Reading antibody substitutions against a Rhodoligotrophos cupin

A glutamate near the end of a strand, just ahead of an acidic loop, is the most distinctive residue of this site on a cupin domain-containing protein from Rhodoligotrophos. The binder is an antibody Fv. All structures and outcomes here are model predictions, with no experimental testing behind them.

Target: MGIITLDRHAPDSPKPEADRPGKVISGNPTNITWNFTEHEDGRLVSGMWESEVGKWEASFPEWEFCHIISGEVIITVGNKATTYRAGDAFVMEPGLVCTWEVTQKLLKHYVILAPKG

Starting Fv: VH: QVQLVQSGAEVKKPGSSVKVSCKVSGGTFNRDIINWVRQAPGQGLEWMGRIIIKFGKTNYAQKFQGRVTITADESTSTAYMELSSLRSEDTAVYYCARSRLFSRKAIWGQGTMVTVSS VL: DIQMTQSPSSLSASVGDRVTITCQASQDISMYLNWYQHKPGKAPNLLISDAFLLQTGVPSRFSGSGSGTHFTFTISSLQPEDIATYYCQHGYYRSPTTFGQGTKLEIK

Predicted starting complex, target first:
Amino acid sequence: MGIITLDRHAPDSPKPEADRPGKVISGNPTNITWNFTEHEDGRLVSGMWESEVGKWEASFPEWEFCHIISGEVIITVGNKATTYRAGDAFVMEPGLVCTWEVTQKLLKHYVILAPKG
Amino acid sequence: QVQLVQSGAEVKKPGSSVKVSCKVSGGTFNRDIINWVRQAPGQGLEWMGRIIIKFGKTNYAQKFQGRVTITADESTSTAYMELSSLRSEDTAVYYCARSRLFSRKAIWGQGTMVTVSS
Amino acid sequence: DIQMTQSPSSLSASVGDRVTITCQASQDISMYLNWYQHKPGKAPNLLISDAFLLQTGVPSRFSGSGSGTHFTFTISSLQPEDIATYYCQHGYYRSPTTFGQGTKLEIK
């Protein structure tokens, strides 16, 4: 119980997990995740996520809140593109299918809530 | 790189038990989800159960409820699947598979042949 | 447990053919549907997650679609190395998972 600070540079920060998107359209986007909190057997998680420049097809079966710390991403849903930059926040509703185009190395906070199952 | 190495092949008699191990290296085991899947000769893939290691939470397929026990030992980064009251129909290759929360990736062990014969 | 029904159970096709396999779930599973390729003597190989999301290194001739209860897996131009059994799988870590019964694919 208490306050958990999301500081990826702290000595007790979670070990980062590297990954790549499965369907890359361009670039070499390597993603790094720091998963700071986990509740309800992993149903609710929060942390930080970083991506190198690139473009890929993405899906979001879970509800996700994002707050952009630095960098730039263009998210396209259907034929509508929206650009997000430092200080912007948005929510991806469950079932979203889109493309992500990171145009400047991106860092974000996230909160993910999975369905009950 | 995460690797899953399973224990070797076993020959068992009906009515006995088998315990298959799955050692996970190259990751943070506490954050892993380990699933167990089997395939009997000439049959499809059949999910048996899983453990979410951080929470010690298990889920079992209804068919195996009461006969299967899945455990984990964090000190050795090893998950175990124990199947009791073995029958000839339990002859199969048993696989462990590792994933993480919200990951779209799965990494599989090499499989363990278990033969149940009199 | 959720039941997953694949169709067809077996299929023969020629190199270059378009192959389609369907999967029906007994209840709404949103997009939590995976497609696996399984060759004898090898571990199962995840091809597609979230009904459509191609995994790293998987050729673009493989694709998937669907949501809810009805899902489709397609090989746009069949290759000799695609001989395998294909499984759909309802996979979500917070609920029991189920594989379809499989579709055995052979080349003529």

Numbering is sequential along each chain. Binder residues are marked VH or VL, and unmarked residues are the target's. That glutamate, Glu38, initially forms salt bridges with VH Arg31 and VH Lys54. Each candidate is built on and compared with the current lead, beginning with this Fv.

The first candidate combines VH Leu101Phe in CDR-H3 with VL Met31Leu in CDR-L1, and predicted binding is stronger. Where the leucine touched only Gly42, the broader ring also reaches Glu38, Asp41 and Val45. VL Leu31 loosens the methionine's hold around Ser59 and Pro61. Better packing by the ring is the likelier explanation, though neither substitution is isolated. Both carry forward.

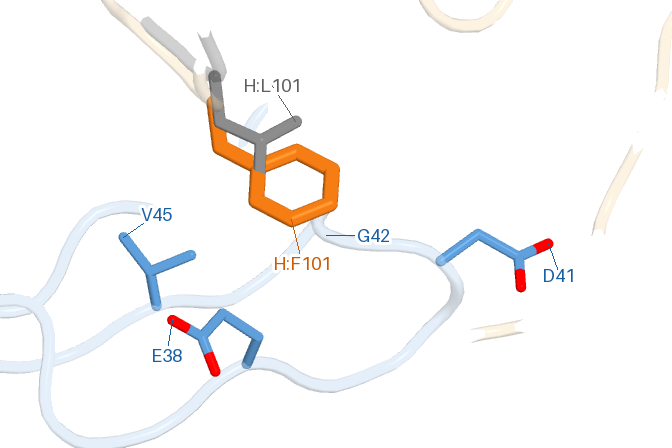
VH Leu101Phe beside Glu38, Asp41, Gly42 and Val45, with the old side chain gray, the new one orange and target residues blue. Throughout, dashed lines are the polar contacts of just the one model drawn; the text follows the consensus of the predictions, so the two can differ.

VL Ser30Gly in CDR-L1 with VL Tyr93Pro in CDR-L3 ranks worse. VL position 30 has no steady contact either way. The proline touches Ala114 but gives up the tyrosine's hydrogen bonds to the Gly42 and Arg43 backbone, while VL Tyr92 loses its bond to Pro115. Proline's constrained backbone may unsettle the loop. The current lead stays.

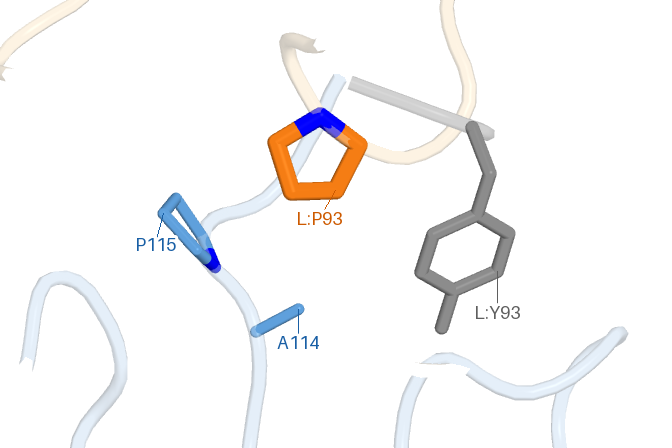
VL Tyr93Pro near Ala114 and Pro115, with the old binder overlaid on the new pose.

VH Arg31Lys in CDR-H1 plus VL Leu54Thr in CDR-L2 is expected to enhance affinity. The lysine keeps the Glu38 salt bridge and the hydrogen bond to the Asn35 backbone, adding a bond to the Phe36 backbone and contact with Pro14. Its compact charged tip may fit this strand better. VL Thr54 turns a glancing contact into a backbone-to-backbone hydrogen bond with Lys23. Either could help, and both join the current lead.

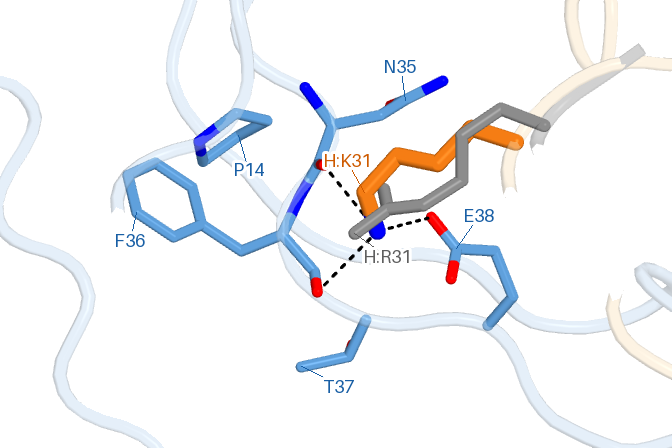
VH Arg31Lys with Pro14, Asn35, Phe36, Thr37 and Glu38.

With VH Arg104Lys in CDR-H3 and VL Arg94Leu in CDR-L3, predicted affinity is about the same. The lysine loses the Glu62 salt bridge and merely grazes Pro61. The leucine drops a hydrogen bond to the Glu40 backbone but still lies against Arg43, now without a like charge. Losses and relief may cancel. Neither is kept.

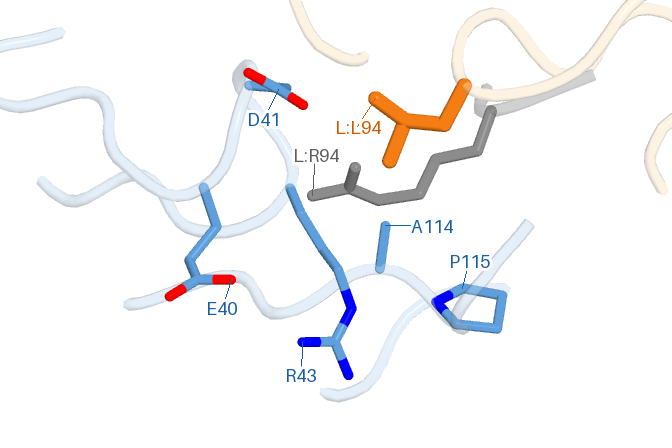
VL Arg94Leu with Glu40, Asp41, Arg43, Ala114 and Pro115.

VH Phe55Trp in CDR-H2 together with VL Leu31Phe gives a far poorer predicted binder. VH Phe55 had rested against Glu38, His39 and Asp41, and VL Leu31 had brushed Ser59 and Val97. Both replacements are bulkier, so crowding is conceivable, but the complex cannot be placed reliably and there are no new contacts to interpret. The pair is dropped.

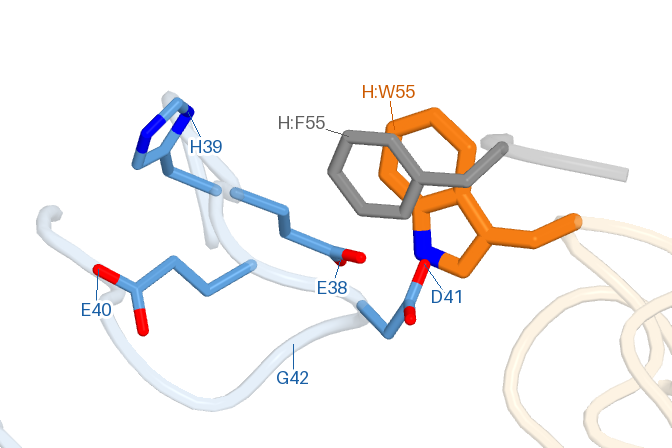
VH Phe55Trp with the target stretch from Glu38 to Gly42.

Predicted affinity decreases sharply with VH Phe102Met in CDR-H3 and VL Tyr93Phe. VH Phe102 had spanned Arg43, Val45, Glu62, Ile112 and Ala114, whereas methionine retains only Val45 and Ile112. Without its hydroxyl, VL Phe93 loses the Gly42 backbone bond, along with contact to Arg43. A flexible chain probably fills this largely hydrophobic patch less well than a ring, though both substitutions may cost something. Neither stays.

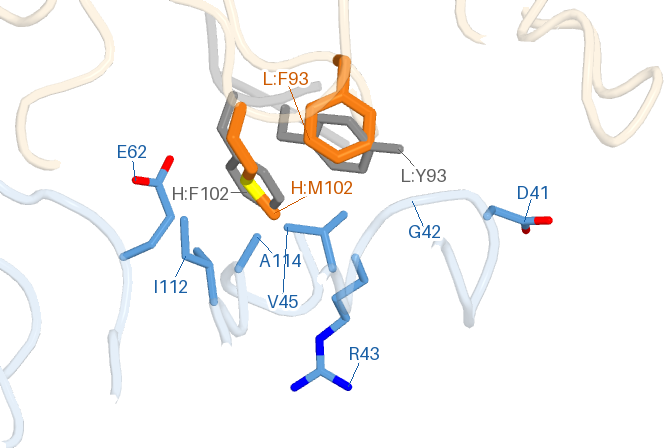
VH Phe102Met and VL Tyr93Phe among Asp41, Gly42, Arg43, Val45, Glu62, Ile112 and Ala114.

The candidate carrying VH Phe101Ile and VL Tyr93Ile ranks far worse. VH Ile101 still meets Glu38 and Gly42 but falls short of Val45. VL Ile93 hardly reaches Gly42 and loses the hydrogen bond. Hydrophobicity alone seems a poor replacement for the reach of these rings, and the current lead keeps both.

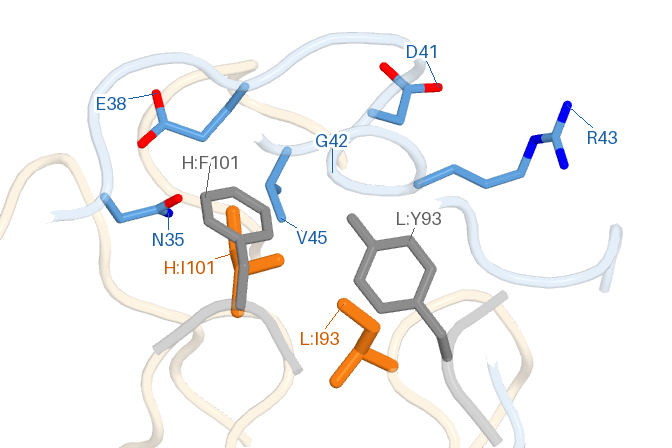
VH Phe101Ile and VL Tyr93Ile with Asn35, Glu38, Asp41, Gly42, Arg43 and Val45.

VH Phe55Arg paired with VH Phe101Leu is expected to reduce affinity. The arginine gains salt bridges to Glu38 and Asp41, but the leucine loses Val45 and only skims Glu38 and Gly42. VH Lys31 also loses its bonds to Asn35 and Phe36. Exposed salt bridges compete with water and apparently do not cover these losses. The candidate is set aside.

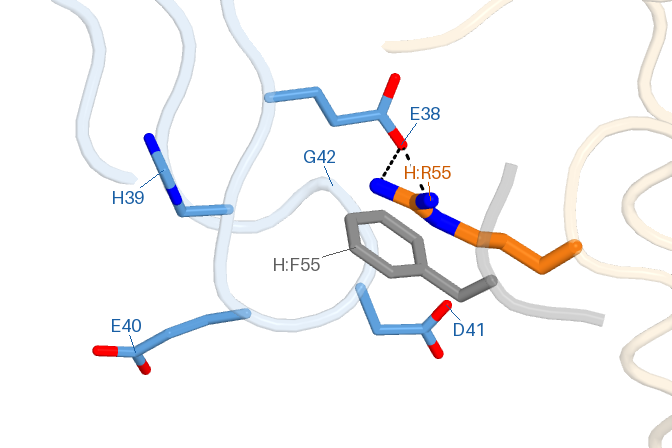
VH Phe55Arg beside Glu38, His39, Glu40, Asp41 and Gly42.

VH Thr28Asp in CDR-H1 and VL Tyr92Asp in CDR-L3 make a better predicted binder. The threonine scarcely met Lys15, while VH Asp28 settles against it and hydrogen-bonds to its backbone. The nearby positive charge may also suit an aspartate. VL Asp92 gives up the tyrosine's contact with Gly117 and finds no steady partner, so the contacts explain no benefit there. Both enter the current lead.

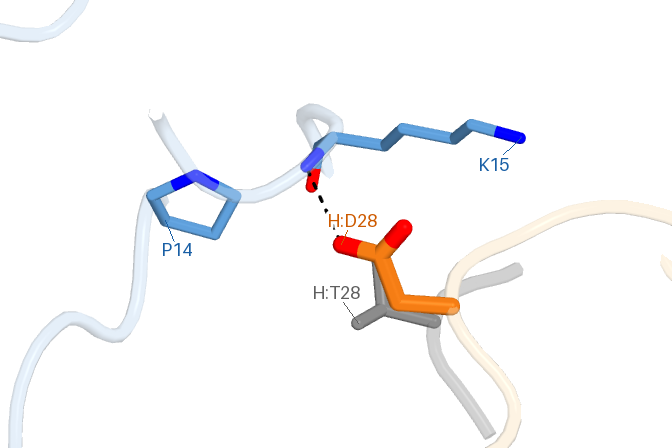
VH Thr28Asp next to Pro14 and Lys15.

Predicted binding is much weaker with VH Phe101Leu and VL Phe52Ser, the latter in CDR-L2. The leucine loses Asp41 and Val45, and the small serine abandons the ring's contacts with Ser59 and Val97. Reduced packing in two separate places is a plausible cause, and both phenylalanines stay.

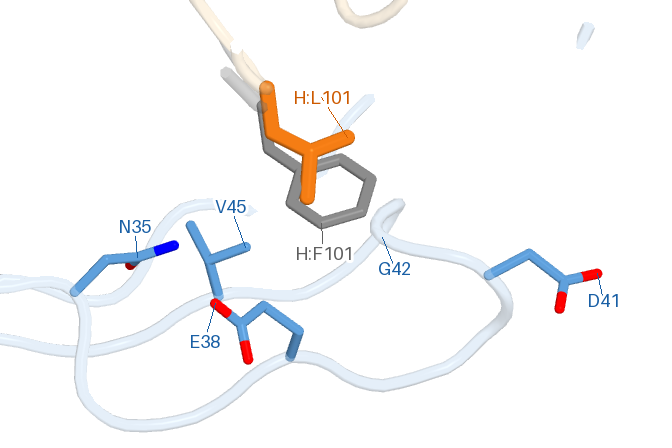
VH Phe101Leu with Asn35, Glu38, Asp41, Gly42 and Val45.

Combining VH Arg104Tyr with VL Leu31Ile ranks worse. The tyrosine trades a hydrogen bond to the Ser59 backbone for one to Glu62, while VL position 31 remains marginal to Ser59. VL Tyr32, VL Asp50 and VL Leu53 lose packing against Glu62, Ser59 and Glu57 respectively, suggesting a disturbed fit for VL. The current lead is unchanged.

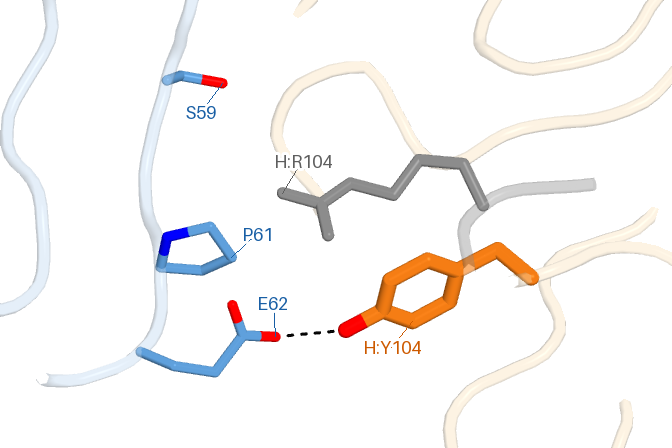
VH Arg104Tyr with Ser59, Pro61 and Glu62.

VL Arg94Leu and VL Ser95Lys, both in CDR-L3, leave predicted affinity essentially level. The arginine only brushed Asp41 and the serine had no steady partner. Now the leucine meets Gly42, Arg43 and Ala114, and the lysine meets Gly117. However, VL Tyr93 loses Arg43 and Ala114, so contacts seem mostly to be redistributed. Neither is adopted.

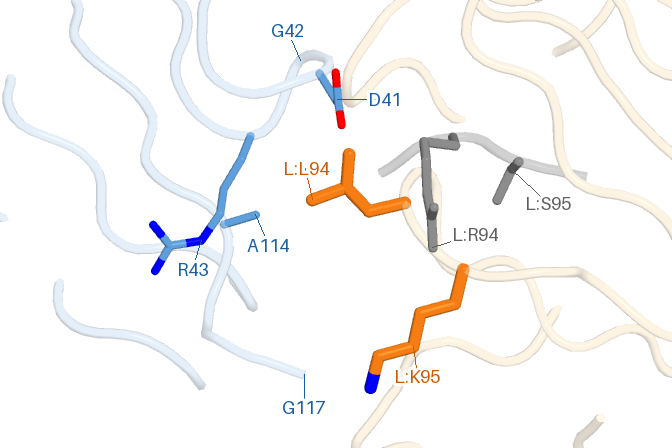
VL Arg94Leu and VL Ser95Lys with Asp41, Gly42, Arg43, Ala114 and Gly117, the old binder overlaid on the new pose.

VH Ile33Val in CDR-H1 with VH Arg104Lys ranks about the same. VH position 33 makes no steady contact in either form. The lysine gives up the Ser59 backbone bond and again just grazes Pro61, which suggests that arginine's particular bonds are dispensable here. The current lead stands.

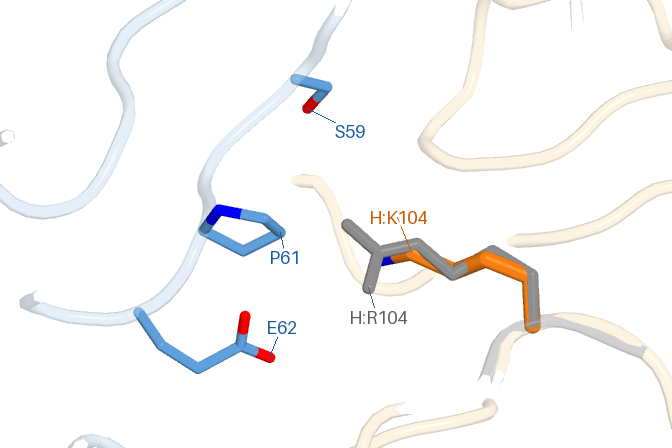
VH Arg104Lys near Ser59, Pro61 and Glu62.

For VH Ser103Ala in CDR-H3 plus VL Arg94Leu, predicted binding shows no clear change. Neither residue at VH position 103 engages the target steadily, and the leucine, like the arginine, only brushes Asp41. Both positions look peripheral, and the pair is not retained.

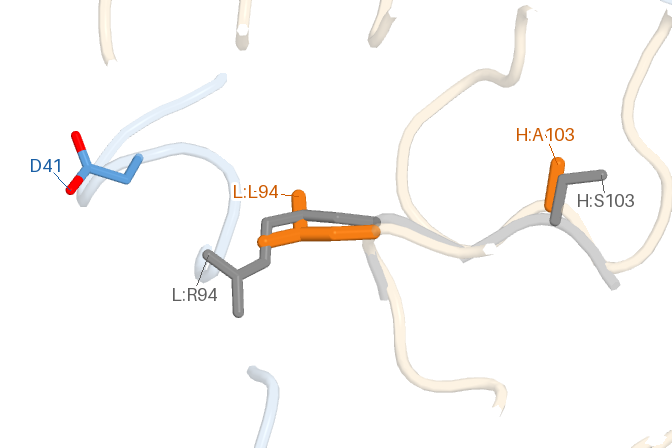
VL Arg94Leu and VH Ser103Ala, with Asp41 of the target.

VH Ile52Met in CDR-H2 with VH Phe101Arg is expected to reduce affinity greatly. The methionine loosens the isoleucine's contact with Asp41. The arginine bonds to the Gly42 backbone and forms a salt bridge with Glu62, but forfeits the ring's packing from Glu38 to Val45. VH Asp28 also comes away from Lys15. Charge appears not to replace shape here, and both are discarded.

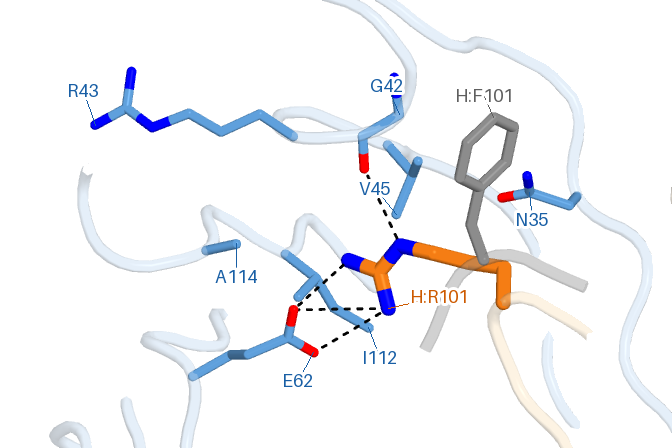
VH Phe101Arg with Asn35, Gly42, Arg43, Val45, Glu62, Ile112 and Ala114.

Predicted affinity decreases markedly with VH Gly27Ser in CDR-H1 and VH Arg98Thr at the base of CDR-H3. The short, neutral threonine loses the Glu17 salt bridge. The serine loses a faint contact with Lys15, and VH Asp28 and VH Lys31 lose their bonds to Lys15 and Phe36. The missing charge, reduced loop flexibility or both could be responsible. Neither carries forward.

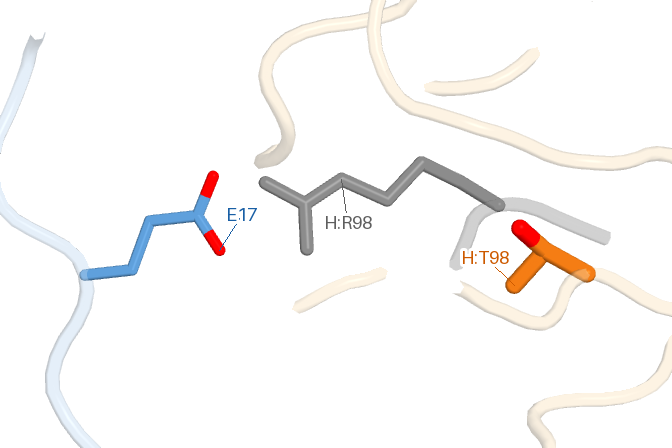
VH Arg98Thr beside Glu17.

VH Phe55Ile with VH Phe102Tyr yields a much poorer predicted binder. The isoleucine keeps Asp41 but loses Glu38. The tyrosine preserves most of the ring's contacts and adds hydrogen bonds to the Gly42 and Arg43 backbone, yet VH Asp28 and VH Lys31 again lose backbone bonds. Accommodating the hydroxyl may shift the pose, though the isoleucine could equally be the cause. Both are rejected.

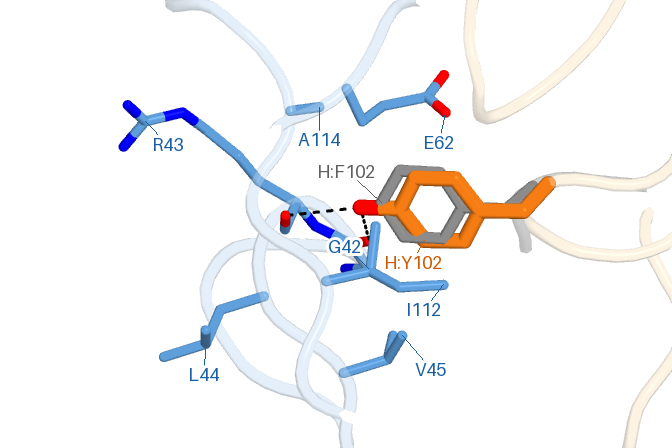
VH Phe102Tyr with Gly42, Arg43, Leu44, Val45, Glu62, Ile112 and Ala114.

The best design overall carries VH Thr28Asp, VH Arg31Lys, VH Leu101Phe, VL Met31Leu, VL Leu54Thr and VL Tyr92Asp. It ranks far better than the start, and its interface is predicted with confidence.

Final Fv: VH: QVQLVQSGAEVKKPGSSVKVSCKVSGGDFNKDIINWVRQAPGQGLEWMGRIIIKFGKTNYAQKFQGRVTITADESTSTAYMELSSLRSEDTAVYYCARSRFFSRKAIWGQGTMVTVSS VL: DIQMTQSPSSLSASVGDRVTITCQASQDISLYLNWYQHKPGKAPNLLISDAFLTQTGVPSRFSGSGSGTHFTFTISSLQPEDIATYYCQHGDYRSPTTFGQGTKLEIK

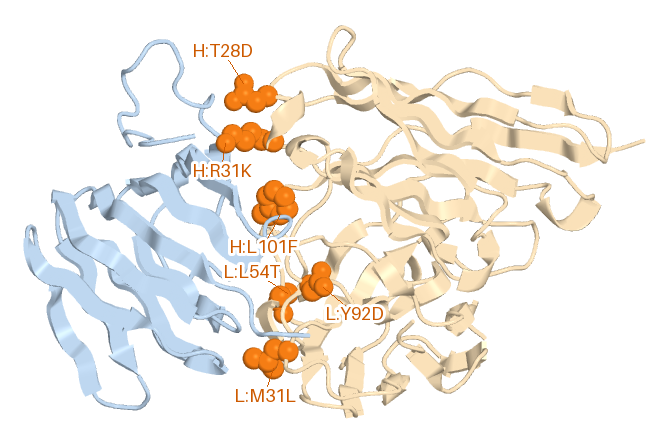
The final complex, with the target pale blue, the binder pale orange and side chains that differ from the start as orange spheres.

The predictions favor an aromatic center: phenylalanine at VH 101 across Glu38, Asp41, Gly42 and Val45, and at VH 102 over Val45, Ile112 and Ala114. Flanking it are VH Phe55 against Glu38 and Asp41, VL Tyr93 by Gly42 and Arg43, and VL Phe52 against Ser59 and Val97. Around these rings, the favored design matches the target's acids with basic residues: VH Lys31 and VH Lys54 at Glu38, VH Lys57 at Asp41, and VH Arg98 and VH Arg100 at Glu17. VH Asp28 adds a backbone bond at Lys15, while VL Tyr32 and VL Asp50 hydrogen-bond to Glu62 and Ser59.

Leucine at VL 94 and lysine at VH 104 appear tolerated. Since substitutions always came in pairs, individual effects remain inferences. Still, the predictions argue against shrinking or enlarging those rings, trading them for charges, or removing the positive charge of VH Arg98. They also give little reason to pursue a new polar bond when it comes with lost packing or lost CDR-H1 backbone bonds.